Q: The target is a DUF4468 domain-containing protein from Marinifilum: MKKLFIILSVITLSFSCYSQENEFYFKNVRGEVTWQKVFESELQKSVIKEYFQNSGIFKEIEFTENGLRGELRLFEPDYKGAGYTLFKTPDLIFGYYHSAFVSIQFKESRYRVTINKITLTKKNNSSGCHGSIVLLNSHAITNKGFFEKLFSKNSVPIYDYTFLKMFEPKNIGSDDDW

The starting minibinder is: GLSERQLRAAAAALRRHTGDDSITVDQVRDFFELKGEQLPDGTSRADELRFHRMSFRDRFGVDVDFAALDD

Predicted structure:
Amino acid sequence: MKKLFIILSVITLSFSCYSQENEFYFKNVRGEVTWQKVFESELQKSVIKEYFQNSGIFKEIEFTENGLRGELRLFEPDYKGAGYTLFKTPDLIFGYYHSAFVSIQFKESRYRVTINKITLTKKNNSSGCHGSIVLLNSHAITNKGFFEKLFSKNSVPIYDYTFLKMFEPKNIGSDDDW
Amino acid sequence: GLSERQLRAAAAALRRHTGDDSITVDQVRDFFELKGEQLPDGTSRADELRFHRMSFRDRFGVDVDFAALDD
Repeated sequence: MKKLFIILSVITLSFSCYSQENEFYFKNVRGEVTWQKVFESELQKSVIKEYFQNSGIFKEIEFTENGLRGELRLFEPDYKGAGYTLFKTPDLIFGYYHSAFVSIQFKESRYRVTINKITLTKKNNSSGCHGSIVLLNSHAITNKGFFEKLFSKNSVPIYDYTFLKMFEPKNIGSDDDW
Repeated sequence: GLSERQLRAAAAALRRHTGDDSITVDQVRDFFELKGEQLPDGTSRADELRFHRMSFRDRFGVDVDFAALDD
């Protein structure tokens, strides 16, 4: 009995550590800052695909049998919706137009959204770096590959809110019967 | 520091630029007070107003000519 409890405790601790990693939606994938989340949904793939095709958030979109991928149109993270005033919002959020690549993979009763190549274009032309596109990496992670503390504290909640709002199922497949 | 008139002009310009009607004069005042702490003692009024104009433009992309509104 004691040996079984010890084994159960080790398994539970391992699962808890794994769950904590999954709850942090940003991850460093081989040096690239990536946002990833699995959404539970009973919606059919065709409904989800049609929604994103018509959503207007994609500049380009490509469908496969079990997924879609596309480039987001330039957007600004929704700091007001996330509960931030302009003055509390990091310059990373307000000072830049954002773009990203999105991949959605469908499985039974769920879909996984992966957002990478998150890129920043400075709104104000103060630096003279015209045409320059900077990866979120340069603001988000250290040279050793750890997430910056200020990014995690002040920016991640705004990105999470913005991406959850874009991709969560509650607005997908809402249909008024005609 | 900036006068009440100058602060109201900045807040109004920022509201127009962002579409955020919740921006208050007090928030704008706090921004400029914090920025003003960077100015050396003895900074001229003209240099102070130029610094604030530049700081506001750099942070928010909004240009307000505070010198034109100075008492």

A: All structures and binding outcomes discussed here are computed predictions, not measurements.

Q: The first round is S55K, in the binder's helix 3. Is the swap predicted to be favourable or unfavourable for binding?

A: The starting design, our baseline, has no reliable placement on the target, so Ser55 has no contacts to assign. The swap looks neutral and is not kept. Lys55 finds no consistent partner on the target, which may be why the added charge matters little.

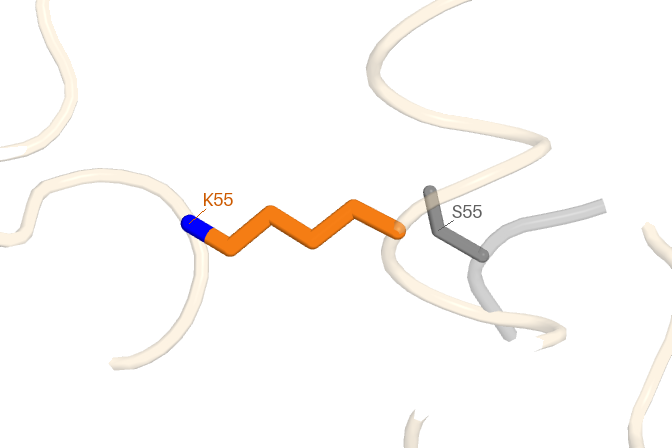
Close-up of S55K, with the old side chain gray and the new one orange; target residues, blue when shown, are too distant to be drawn. These views use one predicted model apiece and draw its polar contacts as dashes; the discussion ignores those that don't recur across predictions.

Q: What is the expected net effect of F60R, also in helix 3?

A: Phe60's partners are unknown in this baseline, and the prediction is a net loss in binding. The variant cannot be placed reliably either, so contacts don't explain it, though trading an aromatic ring for a charge may remove useful hydrophobic packing.

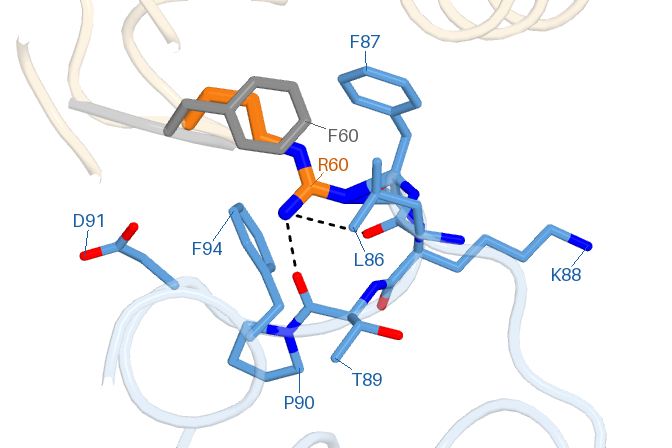
F60R, with the old binder laid onto the new pose, near target residues including Leu86, Phe87, Asp91 and Phe94.

Q: F31Y adds a hydroxyl to a ring in helix 2. Is this variant predicted to outperform the baseline?

A: No, it performs on par, and Phe31 stays. Tyr31 rests against the target's Phe87, which suggests that either aromatic ring can be accommodated here.

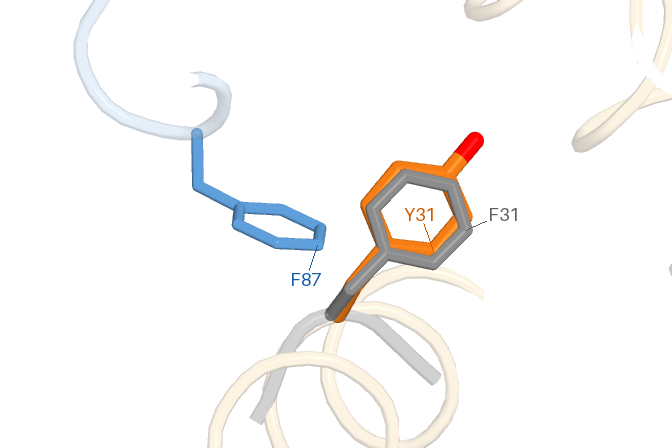
F31Y beside the target's Phe87.

Q: Next come R57F and R59A in helix 3, together with G61D in the following loop. Does the combination look favourable?

A: It is predicted to be unfavourable. Neither design has a dependable binding geometry to explain why. The swaps remove positive charges, add a negative one and replace a flexible glycine, but their effects cannot be separated.

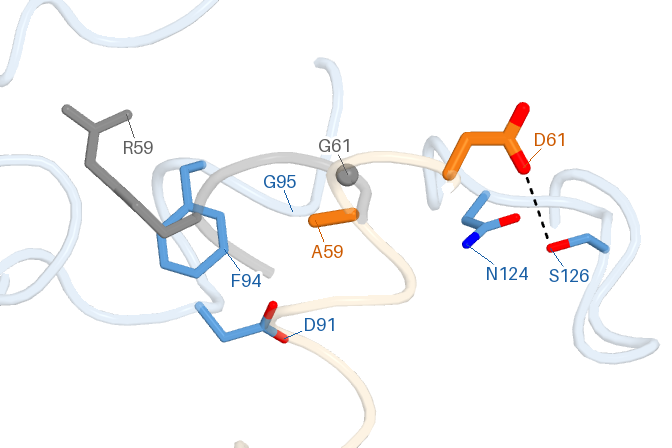
R59A and G61D, with the old binder laid onto the new pose, near the target's Asp91, Phe94, Gly95, Asn124 and Ser126.

Q: What net effect does R57Q have by itself?

A: No net effect is predicted, so the baseline stands. Gln57 only grazes the target's Asn125, probably too marginal a contact to matter.

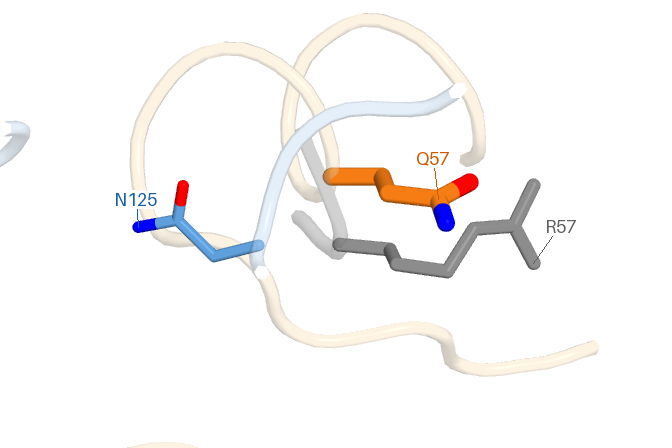
R57Q beside the target's Asn125.

Q: Would A46D, in helix 3, be expected to beat the baseline?

A: No, it underperforms in the prediction. With neither version convincingly docked, there are no contacts to compare. Aspartate generally supports a helix less well than alanine, so the cost could lie in the binder's own fold.

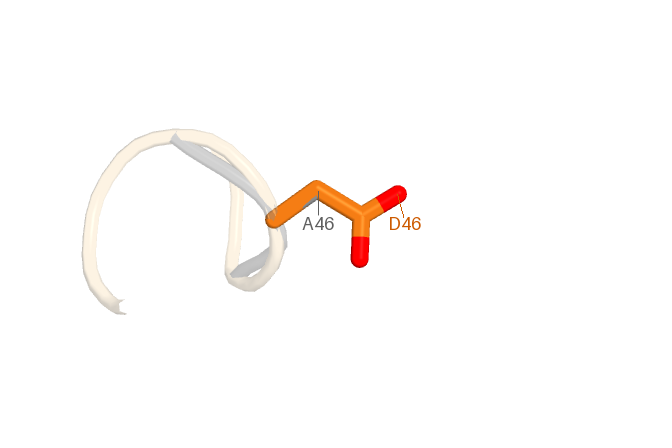
A46D, with the old binder laid onto the new pose and no target residue near enough to draw.

Q: This round combines G1M and A67R, both in loops, with R59H in helix 3. Is that favourable or unfavourable?

A: None of the old residues has established contacts. The combination is predicted to be strongly favourable, and all three swaps enter the new baseline. The binder now has a defined placement, with His59 hydrogen-bonding to the target's Asp91 and leaning against its Phe94. Met1 and Arg67 make no lasting contact with the target. Although His59 is the one at the interface, the swaps arrive together, so none can take the credit alone.

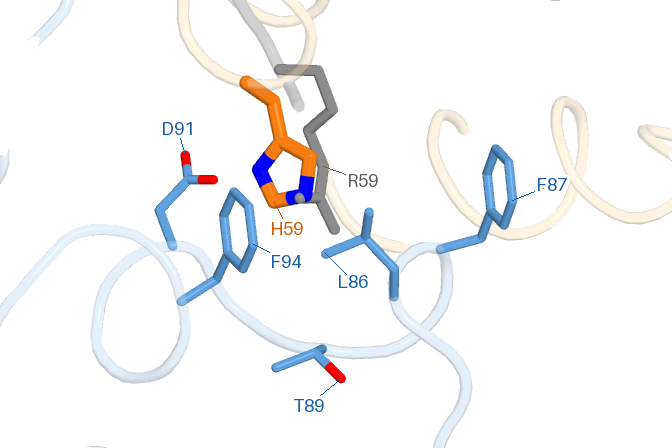
R59H among the target's Leu86, Phe87, Thr89, Asp91 and Phe94.

Q: What is the net effect of shortening an acid in helix 2 with E37D?

A: Glu37 lies against the target's Leu150, forms a salt bridge with Lys153 and hydrogen-bonds to Asn154. The swap brings a large predicted loss in binding, and the binder's placement becomes uncertain. Aspartate keeps the charge but is a methylene shorter, so reach probably matters at this site.

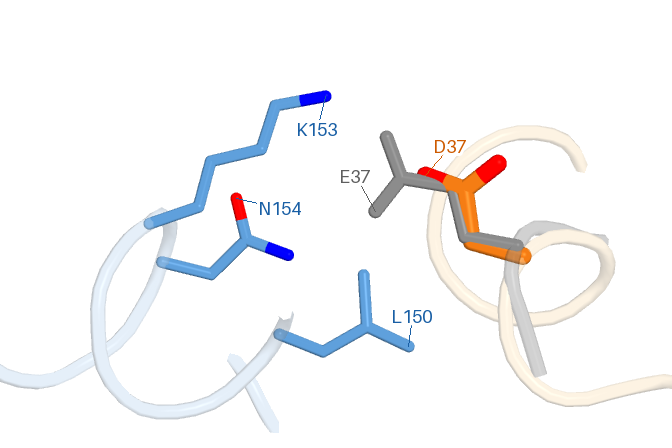
E37D beside the target's Leu150, Lys153 and Asn154.

Q: Is it fair to expect L14A, in helix 1, to outperform the baseline?

A: Leu14 nestles against the target's Phe87. The variant is predicted to underperform badly, and it no longer settles into a clear position. Alanine's methyl group is probably too small to cover the ring as leucine does, and it may also leave a gap between the binder's helices.

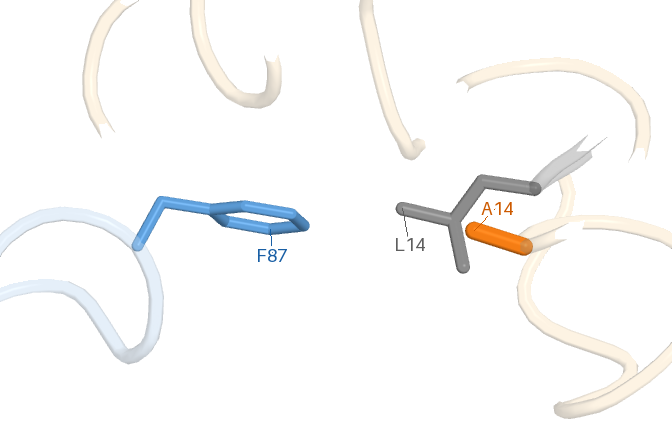
L14A beside the target's Phe87.

Q: Is Q38V, in helix 2, favourable or unfavourable?

A: Gln38 only brushes the target's Leu150. The swap is strongly unfavourable for predicted binding and leaves no trustworthy pose. So light a contact doesn't explain so large a loss. Valine branches close to the backbone and might disturb the helix next to Glu37.

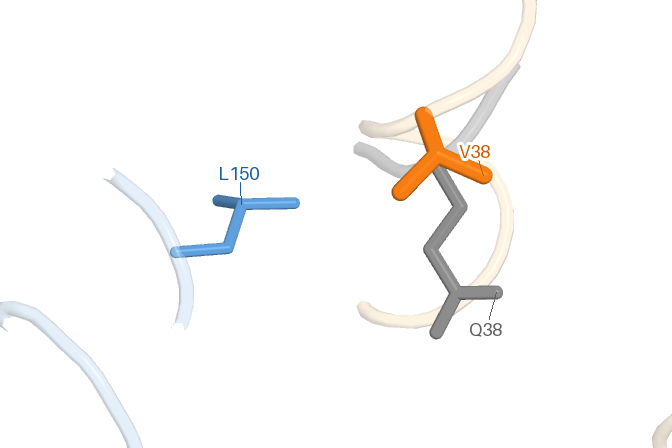
Q38V beside the target's Leu150.

Q: What is the net result of L34S and E37M in helix 2, along with H59V in helix 3?

A: Leu34 sits against the target's Lys88 and Asn154. Glu37 engages its Leu150, Lys153 and Asn154, and His59 its Asp91 and Phe94. The computed result is a large loss in binding, with no well-defined complex. Serine offers little hydrophobic surface, methionine cannot form a salt bridge, and valine's side chain cannot hydrogen-bond. Any of these could contribute.

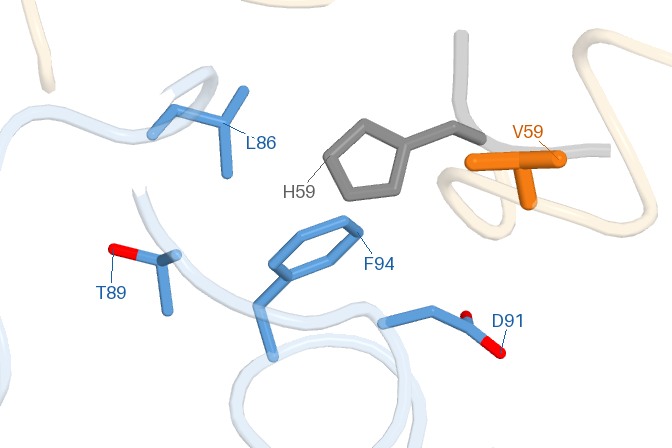
H59V among the target's Leu86, Thr89, Asp91 and Phe94.

Q: Is Q27D, early in helix 2, predicted to outperform the baseline?

A: Gln27 touches the target's Phe87. The variant does come out ahead in predicted binding, and it becomes the baseline. Asp27 touches the same ring, so no new partner explains the gain. A shorter side chain may fit more easily there, and a negative charge near the start of a helix often stabilises it.

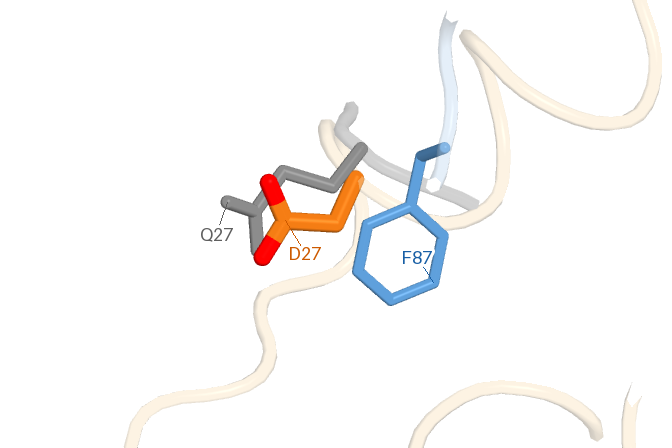
Q27D beside the target's Phe87.

Q: Does F31E, a turn further along helix 2, look favourable or unfavourable?

A: Phe31 presses against the target's Phe87, and their backbones share a hydrogen bond. The swap is predicted to be highly unfavourable, and the binder loses its clear placement. Glutamate could in principle make the same backbone bond, so the likelier problem is a charge replacing a ring in a hydrophobic patch. That fits the earlier tolerance of tyrosine, although the baseline was different then.

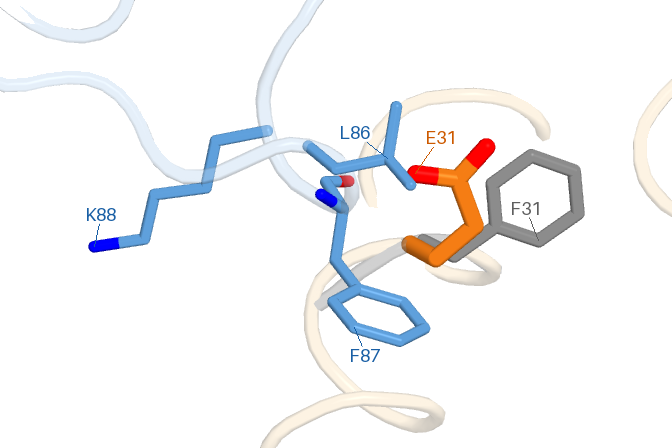
F31E, with the variant laid onto the earlier design's pose, near the target's Leu86, Phe87 and Lys88.

Q: H59R puts the original arginine back in helix 3. What is the net effect?

A: His59 has its hydrogen bond to the target's Asp91 and its contact with Phe94. The swap gives a large predicted gain in binding and is carried forward. Arg59 keeps the Phe94 contact, forms a salt bridge with Asp91 and hydrogen-bonds to the target's backbone at Leu86 and Thr89. Its length and charged guanidinium group probably let it join the acid and the backbone in a way histidine cannot.

This also suggests that the earlier gain from the triple swap owes something to G1M, A67R or both, though their contacts don't show how.

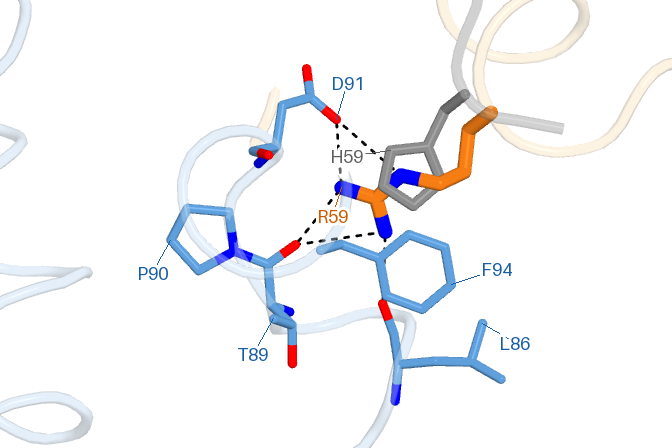
H59R among the target's Leu86, Thr89, Pro90, Asp91 and Phe94.

Q: Is K35Q, in helix 2, expected to bind better than this baseline?

A: Lys35 also forms a salt bridge with the target's Asp91. Predicted performance is on par, so the lysine stays. Gln35 hydrogen-bonds to the same aspartate. A neutral donor seems to be enough, perhaps because Arg59 already pairs with that charge.

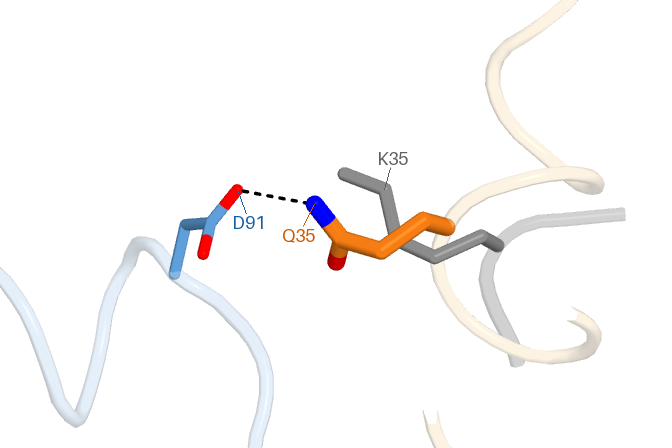
K35Q beside the target's Asp91.

Q: D27I puts a hydrophobic side chain early in helix 2. Is that favourable or unfavourable?

A: Asp27 lies alongside the target's Phe87, and the swap is unfavourable for modelled binding. Ile27 still meets the ring, but the binder's Ile23, in the preceding loop, loses its own contact with it. The bulkier, branched side chain may shift the packing around Phe87.

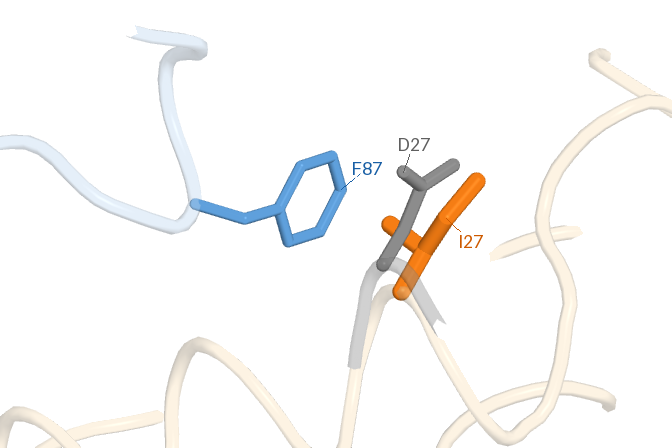
D27I beside the target's Phe87.

Q: What is the net effect of D27Y, which places an aromatic ring where Asp27 meets the target's Phe87?

A: The prediction is a large net loss in binding, so Asp27 stays. The variant cannot be positioned with confidence, and crowding is a plausible cause. Aspartate fares better than glutamine, isoleucine and tyrosine, which is consistent with a position that prefers a small, acidic side chain.

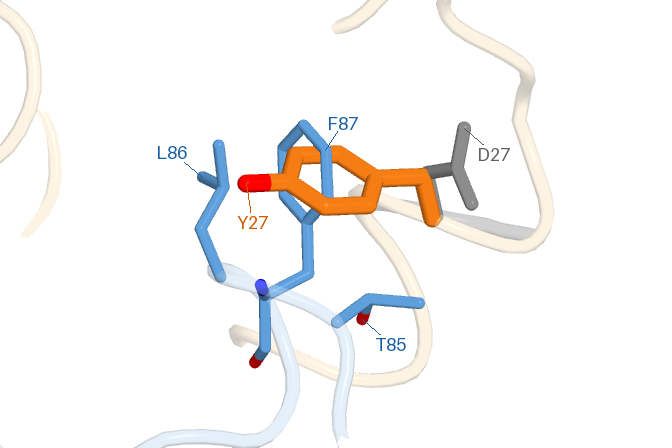
D27Y, with the variant laid onto the earlier design's pose, near the target's Thr85, Leu86 and Phe87.

Q: Which design comes out best overall?

A: The best carries G1M, Q27D and A67R, with position 59 back at its starting arginine: MLSERQLRAAAAALRRHTGDDSITVDDVRDFFELKGEQLPDGTSRADELRFHRMSFRDRFGVDVDFRALDD

It is predicted to bind far better than the starting design, and its interface is modelled with confidence. Of the changed residues, only Asp27 has a consistent contact with the target, so direct contacts leave much of the improvement unexplained.

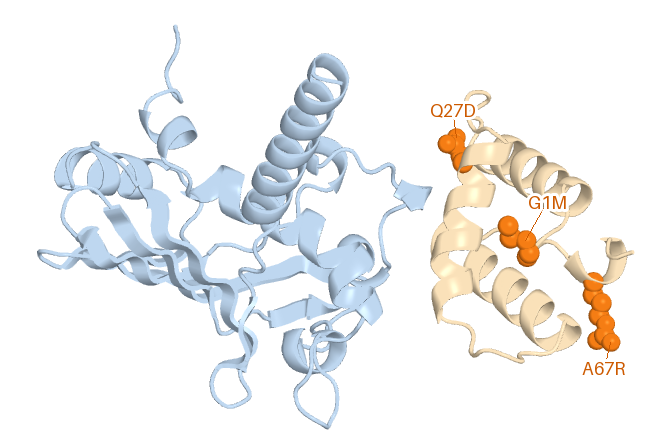
The whole final complex, with the target pale blue, the binder pale orange and the side chains changed by G1M, Q27D and A67R as orange spheres.

Q: What does this target want from a binder?

A: The predictions favour a snug, mostly hydrophobic cradle for the target's Phe87, built from the binder's Leu14, Ile23, Phe31 and Phe60, with Phe60 also reaching the target's Leu86. Position 14 appears to need hydrophobic bulk, position 31 an aromatic ring, and position 27 a compact residue such as aspartate.

At the target's Asp91 and Phe94, they favour arginine at binder position 59, where it can also reach the target's backbone. Either lysine or glutamine serves in support at position 35. Along the binder's helix 2, Asp30 and Leu34 meet the target's Lys88, and Leu34 also touches its Thr89 and Asn154. Position 37 does best with the full length of glutamate, facing the target's Leu150, Lys153 and Asn154.

The predictions argue against shortening the binder's Leu14 or Glu37, putting a charge in place of Phe31 or Phe60, and enlarging Asp27. They also disfavour valine at 38 and aspartate at 46, possibly because the helices themselves suffer. Met1 and Arg67 are worth retaining, although their separate contributions are unknown.